Scientist: The target is the response regulator MprA from Synergistota, possibly just one domain of it: MAKILVVDDAPVVRLLLQNLLRPMEDKGVELLFADDGHEALSVIKKERPTLVFLDIMMAGKSGYDVCETVKKVWGFDDVHIVFLTSRIHPSDRERGSRAGGEGHIAKPFDPEEILAKVREFIPLD

The starting design is a 76-residue minibinder: MEEEELIELLRWIAGIIELIEELMELIYRELQKTDDPRKKEKLKKILDELADWKEVFMRAYKRLSRRLERVRRRRR

This is the structural model for those sequences.
């Protein structure tokens, strides 16, 4: 059973993603949530989600630090990480790629961009 | 994307837009009841953020609606 983790400290972002991704629960996908980087690492280690939408700007551990830990330190190549950011600068794209991430989506996010990433990594058909 | 999938997705996005609108209405009502200038400023900021989210989802809705119209025209 595929699992999607949403990591963002803004309640409105978590609420909007929960509502946008609810049809995936009807197809057997489990939705998981975390509101900081430490919780995110704990959930990823325990649940091994297929796809993580990961806020970059969090208190404590940044999204890049979380991604590096998961991809470089733990070697979880089967956990795909897509960053959520208010900033889309070329240096951010390079930093995300070095951390092992699978791309960036700007906030406020276009729902089609979110759903495209789900289709890319979560086989629903 | 098939016509039925587009209809379903439009329905879901419309529901989310309605949710955002409901949240904005609640914040607006709280703004009218509040005399504290600091709380008023926070509430106005939340309204502005919700408006930005609504605009992005509305744009997606319009884009998908045009796509559905094109699919329906090809079937006529």
């Amino acid at each position: 059973m595929a699992k999607i983790l949403v990591v963002d400290d803004a309640p409105v972002v978590r609420l909007l993603l929960q509502n946008l991704l609810r049809p995936m629960e009807d197809k057997g996908v489990e939705l998981l949530f975390a509101d900081d980087g430490h919780e995110a690492l704990s959930v990823i280690k325990k649940e091994r989600p297929t796809l993580v939408f990961l806020d970059i700007m969090m208190a404590g551990k940044s999204g890049y630090d979380v991604c590096e830990t998961v991809k470089k330190v733990w070697g979880f190549d089967d956990v795909h990480i897509v960053f959520l950011t208010s900033r889309i600068h070329p240096s951010d794209r390079e930093r995300g790629s070095r951390a092992g991430g699978e791309g960036h989506i700007a906030k406020p996010f276009d729902p089609e961009e979110i759903l495209a990433k789900v289709r890319e990594f979560i086989p629903l058909d | 994307m098939e016509e039925e999938e587009l209809i379903e997705l439009l329905r879901w996005i419309a529901g989310i837009i309605e949710l955002i609108e409901e949240l904005m209405e609640l914040i607006y009502r709280e703004l009218q009841k509040t005399d504290d200038p600091r709380k008023k400023e926070k509430l106005k900021k939340i309204l502005d953020e919700l408006a930005d989210w609504k605009e992005v989802f509305m744009r997606a809705y319009k884009r998908l609606s045009r796509r559905l119209e094109r699919v329906r025209r090809r079937r006529r």

Where does it sit?

Colleague: Its two helices lie against a helical stretch of the target from Val12 to Pro23, the loop from Lys107 to Asp110, and Pro111 and Glu112 just beyond. All structures and changes in binding here are predicted, not measured.

Scientist: What does Leu50Ile/Phe57Asn do to the binder?

Colleague: It is computed to be strongly unfavorable. On helix 2, Phe57 rested on the target's Phe109 and Pro111, while Leu50 grazed its Val12. The variant has no reliable placement, plausibly because polar asparagine suits that nonpolar patch poorly.

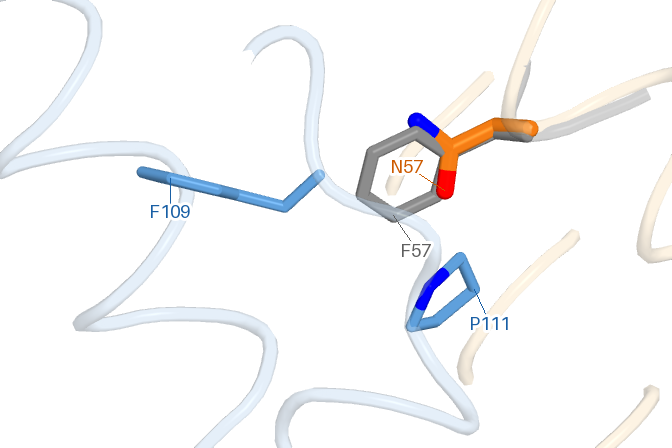
Phe57Asn beside target Phe109 and Pro111, with the old side chain gray, the new one orange and target residues blue. Each close-up shows one of several predicted models, with close polar atoms joined by dashes; the description keeps to bonds found in a majority of the models.

Scientist: And Lys45Arg/Arg70Ala?

Colleague: That is predicted to be neutral. Neither helix 2 position holds a contact with the target, before or after.

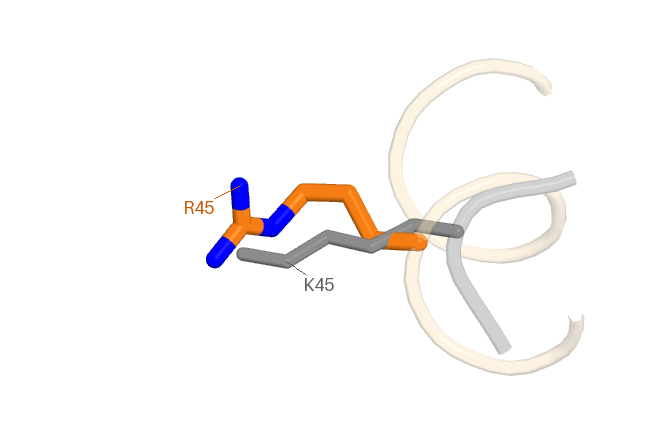
Lys45Arg, with no target residue near enough to draw.

Scientist: What about Phe57Val/Leu64Lys?

Colleague: The prediction is very unfavorable, and the binding mode becomes uncertain. Lysine might suit the target's Glu112, where Leu64 lay, but valine probably cannot cover what the Phe57 ring did.

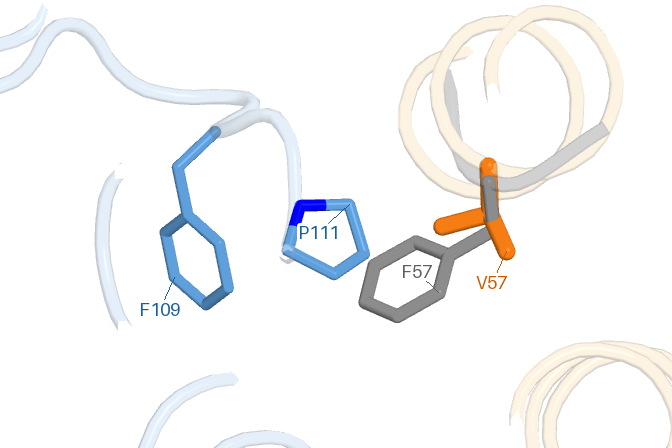
Phe57Val with target Phe109 and Pro111.

Scientist: How does Leu23Ala/Ala60Trp fare?

Colleague: It is computed to be highly unfavorable. Leu23 only brushed target Leu15, whereas Ala60 sat against target Pro111. Tryptophan may be too bulky there, though no dependable structure confirms it.

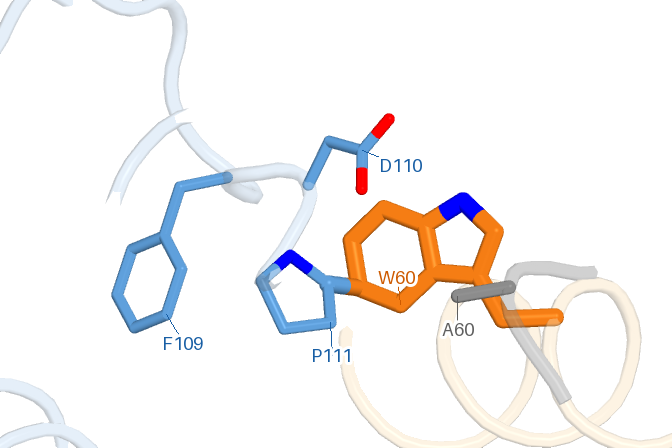
Ala60Trp with target Phe109, Asp110 and Pro111.

Scientist: And Ile16Tyr/Phe57Leu?

Colleague: Strongly unfavorable in the model, with no settled pose. Ile16, on helix 1, lay against the target's Asn19 and Leu20. Tyrosine adds bulk there while leucine removes the ring at 57, so either could be responsible.

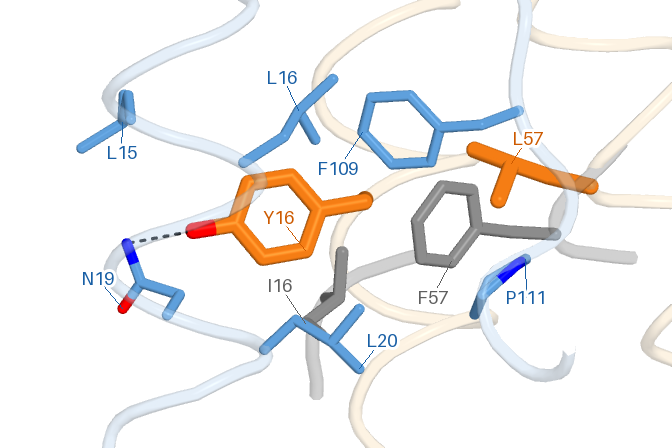
Ile16Tyr/Phe57Leu with target Leu15, Leu16, Asn19, Leu20, Phe109 and Pro111.

Scientist: What comes of Leu23Phe/Arg63Trp?

Colleague: A large unfavorable change is predicted. Arg63 formed salt bridges with the target's Asp110 and Glu112, which tryptophan cannot do. Phenylalanine might also crowd target Leu15, but the new arrangement is too uncertain to tell.

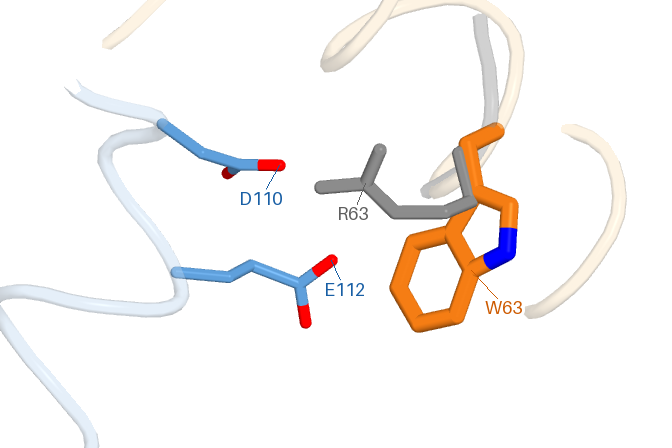
Arg63Trp laid onto the earlier design's pose, with target Asp110 and Glu112.

Scientist: And Leu50Trp/Phe57Tyr?

Colleague: The pair is computed to be very unfavorable, and it cannot be placed reliably. Tyrosine keeps the ring but may bury a hydroxyl near target Phe109, or tryptophan may not fit beside target Val12.

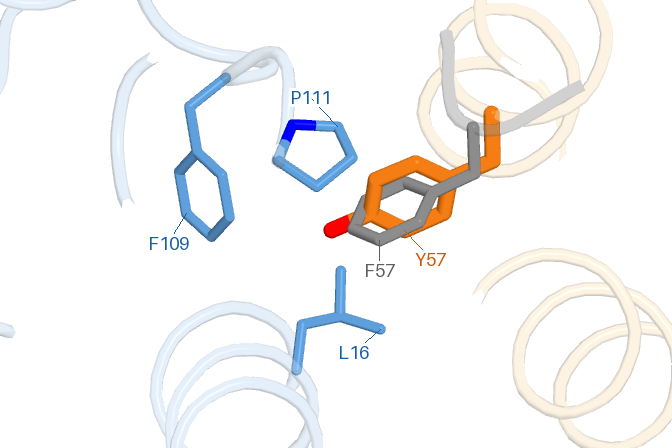
Phe57Tyr with target Leu16, Phe109 and Pro111.

Scientist: What about Ile13Val/Phe57Pro?

Colleague: It is modelled as strongly unfavorable, without a trustworthy pose. Ile13 only skimmed target Pro111, so proline is the likelier cause: it removes the aromatic ring and tends to break helices.

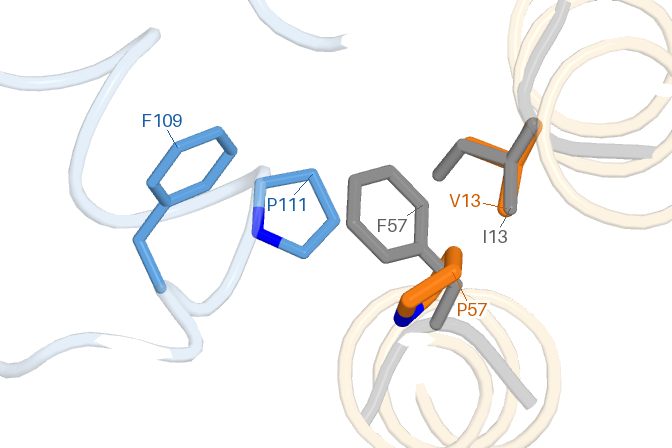
Ile13Val/Phe57Pro laid onto the earlier design's pose, with target Phe109 and Pro111.

Scientist: How about Trp53Val/Val56Trp?

Colleague: That is computed to be highly unfavorable. Trp53 spanned the target's Val13, Leu16, Lys107, Pro108 and Phe109, and Val56 met its Pro108 and Asp110. The new contacts are unresolved, but the swap may leave a hollow at 53 and crowd the loop at 56.

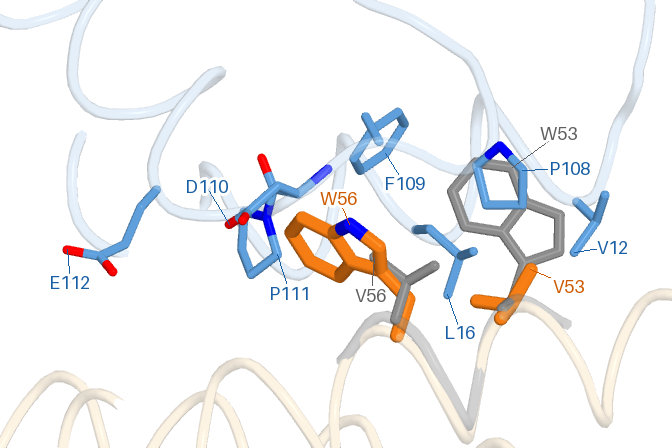
Trp53Val/Val56Trp laid onto the earlier design's pose, with target Val12, Leu16 and Pro108 through Glu112.

Scientist: And Trp53Tyr/Leu64Val?

Colleague: It is computed to be favorable, and replaces the starting design as the incumbent. Tyr53 trades target Lys107 for Val12 and keeps the other neighbours, while Val64 still meets target Glu112. The binder's Glu49 and Leu50 now settle against target Val12, and its Leu19 against target Asn19. A smaller ring may let the helices seat closer, though neither edit is tested alone.

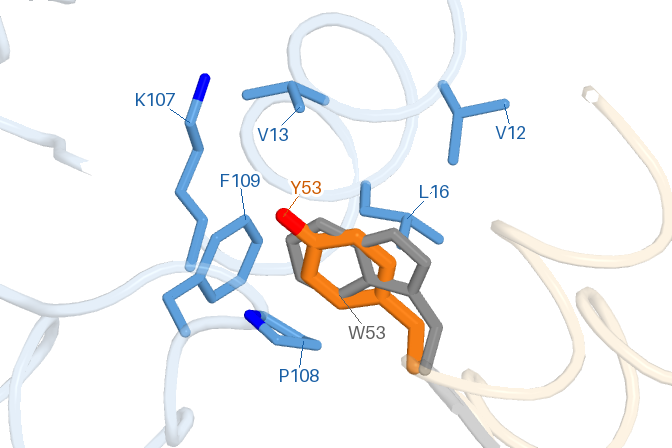
Trp53Tyr with target Val12, Val13, Leu16, Lys107, Pro108 and Phe109.

Scientist: What does Trp12Leu/Arg75Asn do?

Colleague: The prediction is favorable, so both edits join the incumbent. On helix 1, Leu12 covers the target's Leu20 and Pro23 as Trp12 did, while giving up a hydrogen bond to the Leu20 backbone. Nonpolar contact seems sufficient there. Position 75 has no lasting contact either way, making leucine the likelier, but unproven, contributor.

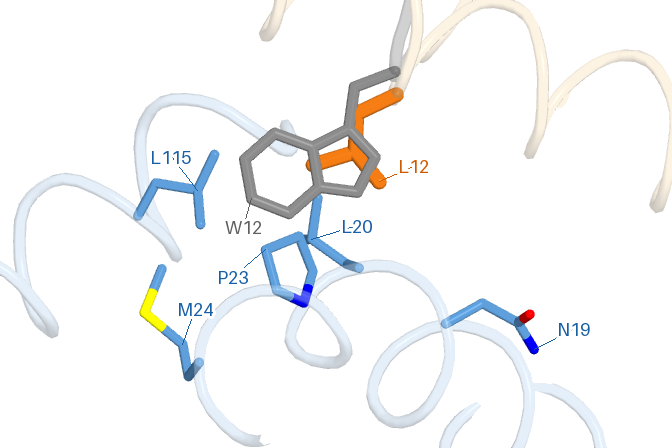
Trp12Leu with target Asn19, Leu20, Pro23, Met24 and Leu115.

Scientist: And Glu49Ser/Arg63Gln?

Colleague: It is computed to be neutral, so the incumbent stays. Ser49 retains only a light touch on target Val12. Gln63 loses the salt bridges and merely grazes target Glu112, suggesting those bridges add little, perhaps because water competes for the charges. Their loss alone therefore probably does not explain Leu23Phe/Arg63Trp.

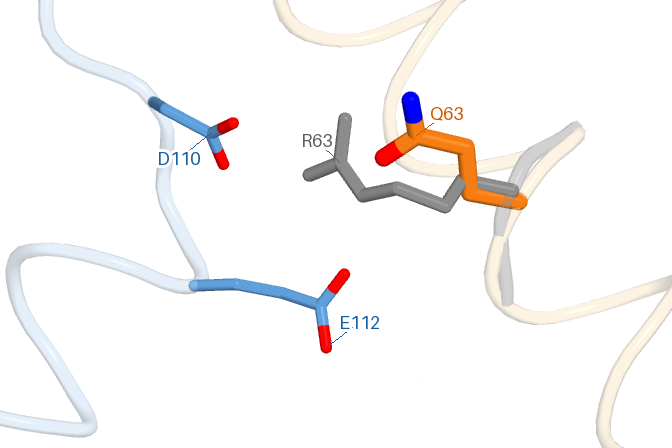
Arg63Gln with target Asp110 and Glu112.

Scientist: What about Glu4Gln/Glu41Lys?

Colleague: Predicted binding is essentially unchanged. Both edits alter charge at positions that stay out of the interface.

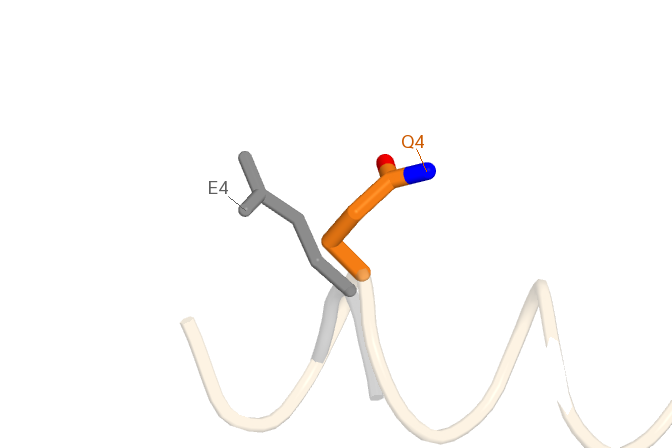
Glu4Gln, with no target residue close enough to show.

Scientist: And Met1Ser/Leu19Val?

Colleague: Neutral in the model. Position 1 does not engage the target. Leu19 leaned on the target's Leu15 and Asn19, which the shorter valine hardly reaches, apparently at little cost.

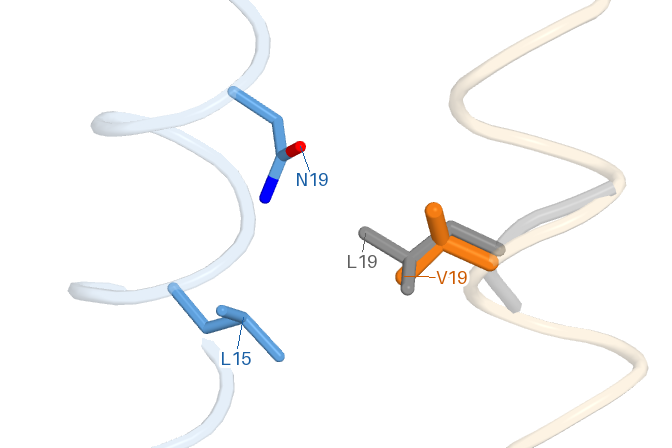
Leu19Val with target Leu15 and Asn19.

Scientist: How does Lys45Arg/Val56Thr fare?

Colleague: No real change is computed. Position 45 remains free of the target, and Thr56 keeps valine's contacts with target Pro108 and Asp110, probably because the two have similar shapes.

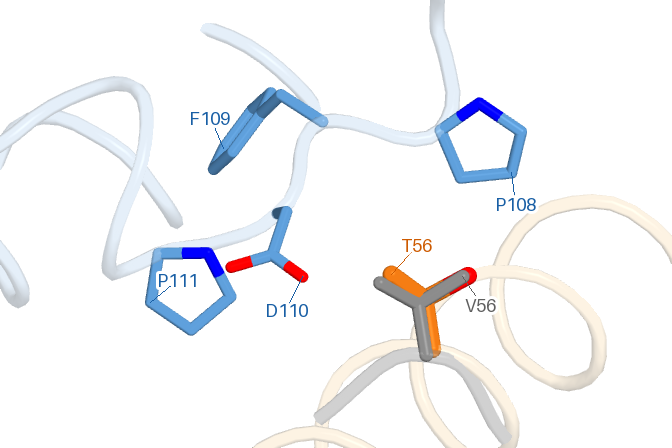
Val56Thr with target Pro108, Phe109, Asp110 and Pro111.

Scientist: What about Tyr53Leu/Phe57Trp?

Colleague: It is computed to be strongly unfavorable. Leu53 touches the target's Leu16, Pro108 and Phe109, as Tyr53 does in the incumbent. Trp57 keeps target Phe109 and Pro111, adding Leu20 and a hydrogen bond to the Phe109 backbone. Elsewhere, binder Leu9 loses target Glu112, and binder Glu49 loses target Val12. The helices may shift, but the contacts do not explain so large a drop.

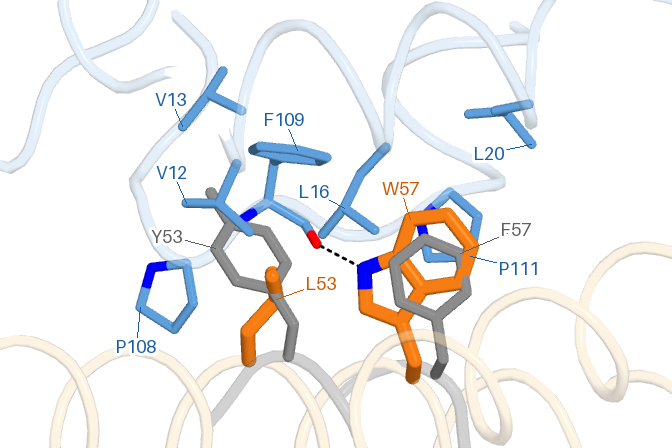
Tyr53Leu/Phe57Trp with target Val12, Val13, Leu16, Leu20, Pro108, Phe109 and Pro111.

Scientist: And Leu10Tyr/Leu19Val?

Colleague: The computed effect is neutral. Neither residue at 10 holds onto the target. Val19 again draws back from target Leu15 and Asn19, and binder Val64 leaves target Glu112, with no evident penalty.

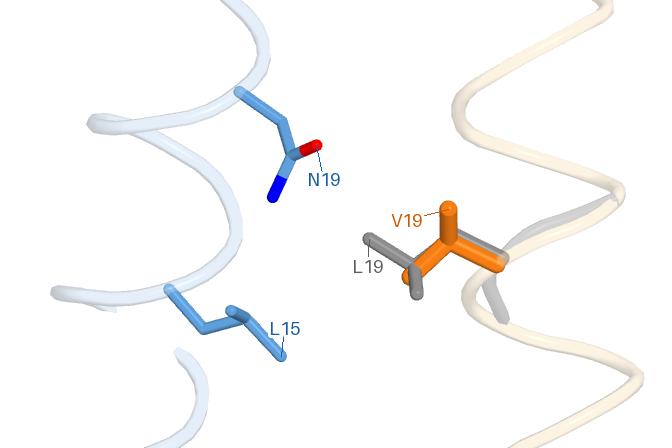
Leu19Val beside target Leu15 and Asn19.

Scientist: Which design is best overall?

Colleague: The incumbent, carrying Trp12Leu/Trp53Tyr/Leu64Val/Arg75Asn. It is predicted to be far more favorable than the start, with a confidently modelled interface: MEEEELIELLRLIAGIIELIEELMELIYRELQKTDDPRKKEKLKKILDELADYKEVFMRAYKRVSRRLERVRRRNR

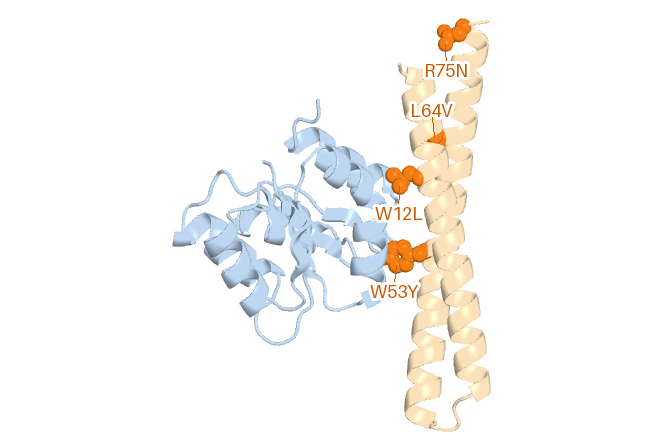
The final complex, with the target pale blue, the binder pale orange and side chains that differ from the start as orange spheres.

Scientist: So what does this target want from a binder?

Colleague: The predictions favor a closely fitted, mostly nonpolar face. On binder helix 2, that means Tyr53 against the target's Leu16, Pro108 and Phe109, Phe57 against its Phe109 and Pro111, compact valine or threonine at 56, and small Ala60. On helix 1, aliphatic Leu12, Ile16 and Ile20 cover the target's Leu16, Asn19, Leu20 and Pro23. Binder Arg63 and Arg67 pair with the acidic edge, although 63 tolerates glutamine, and 19 and 49 accept shorter side chains.

The predictions argue against replacing Phe57, losing the ring at 53, or adding large aromatics at 16, 23, 50, 56, 60 or 63. Each of those warnings comes from paired edits, so the case is strongest for Phe57, where every variant that replaces it is computed to be strongly unfavorable.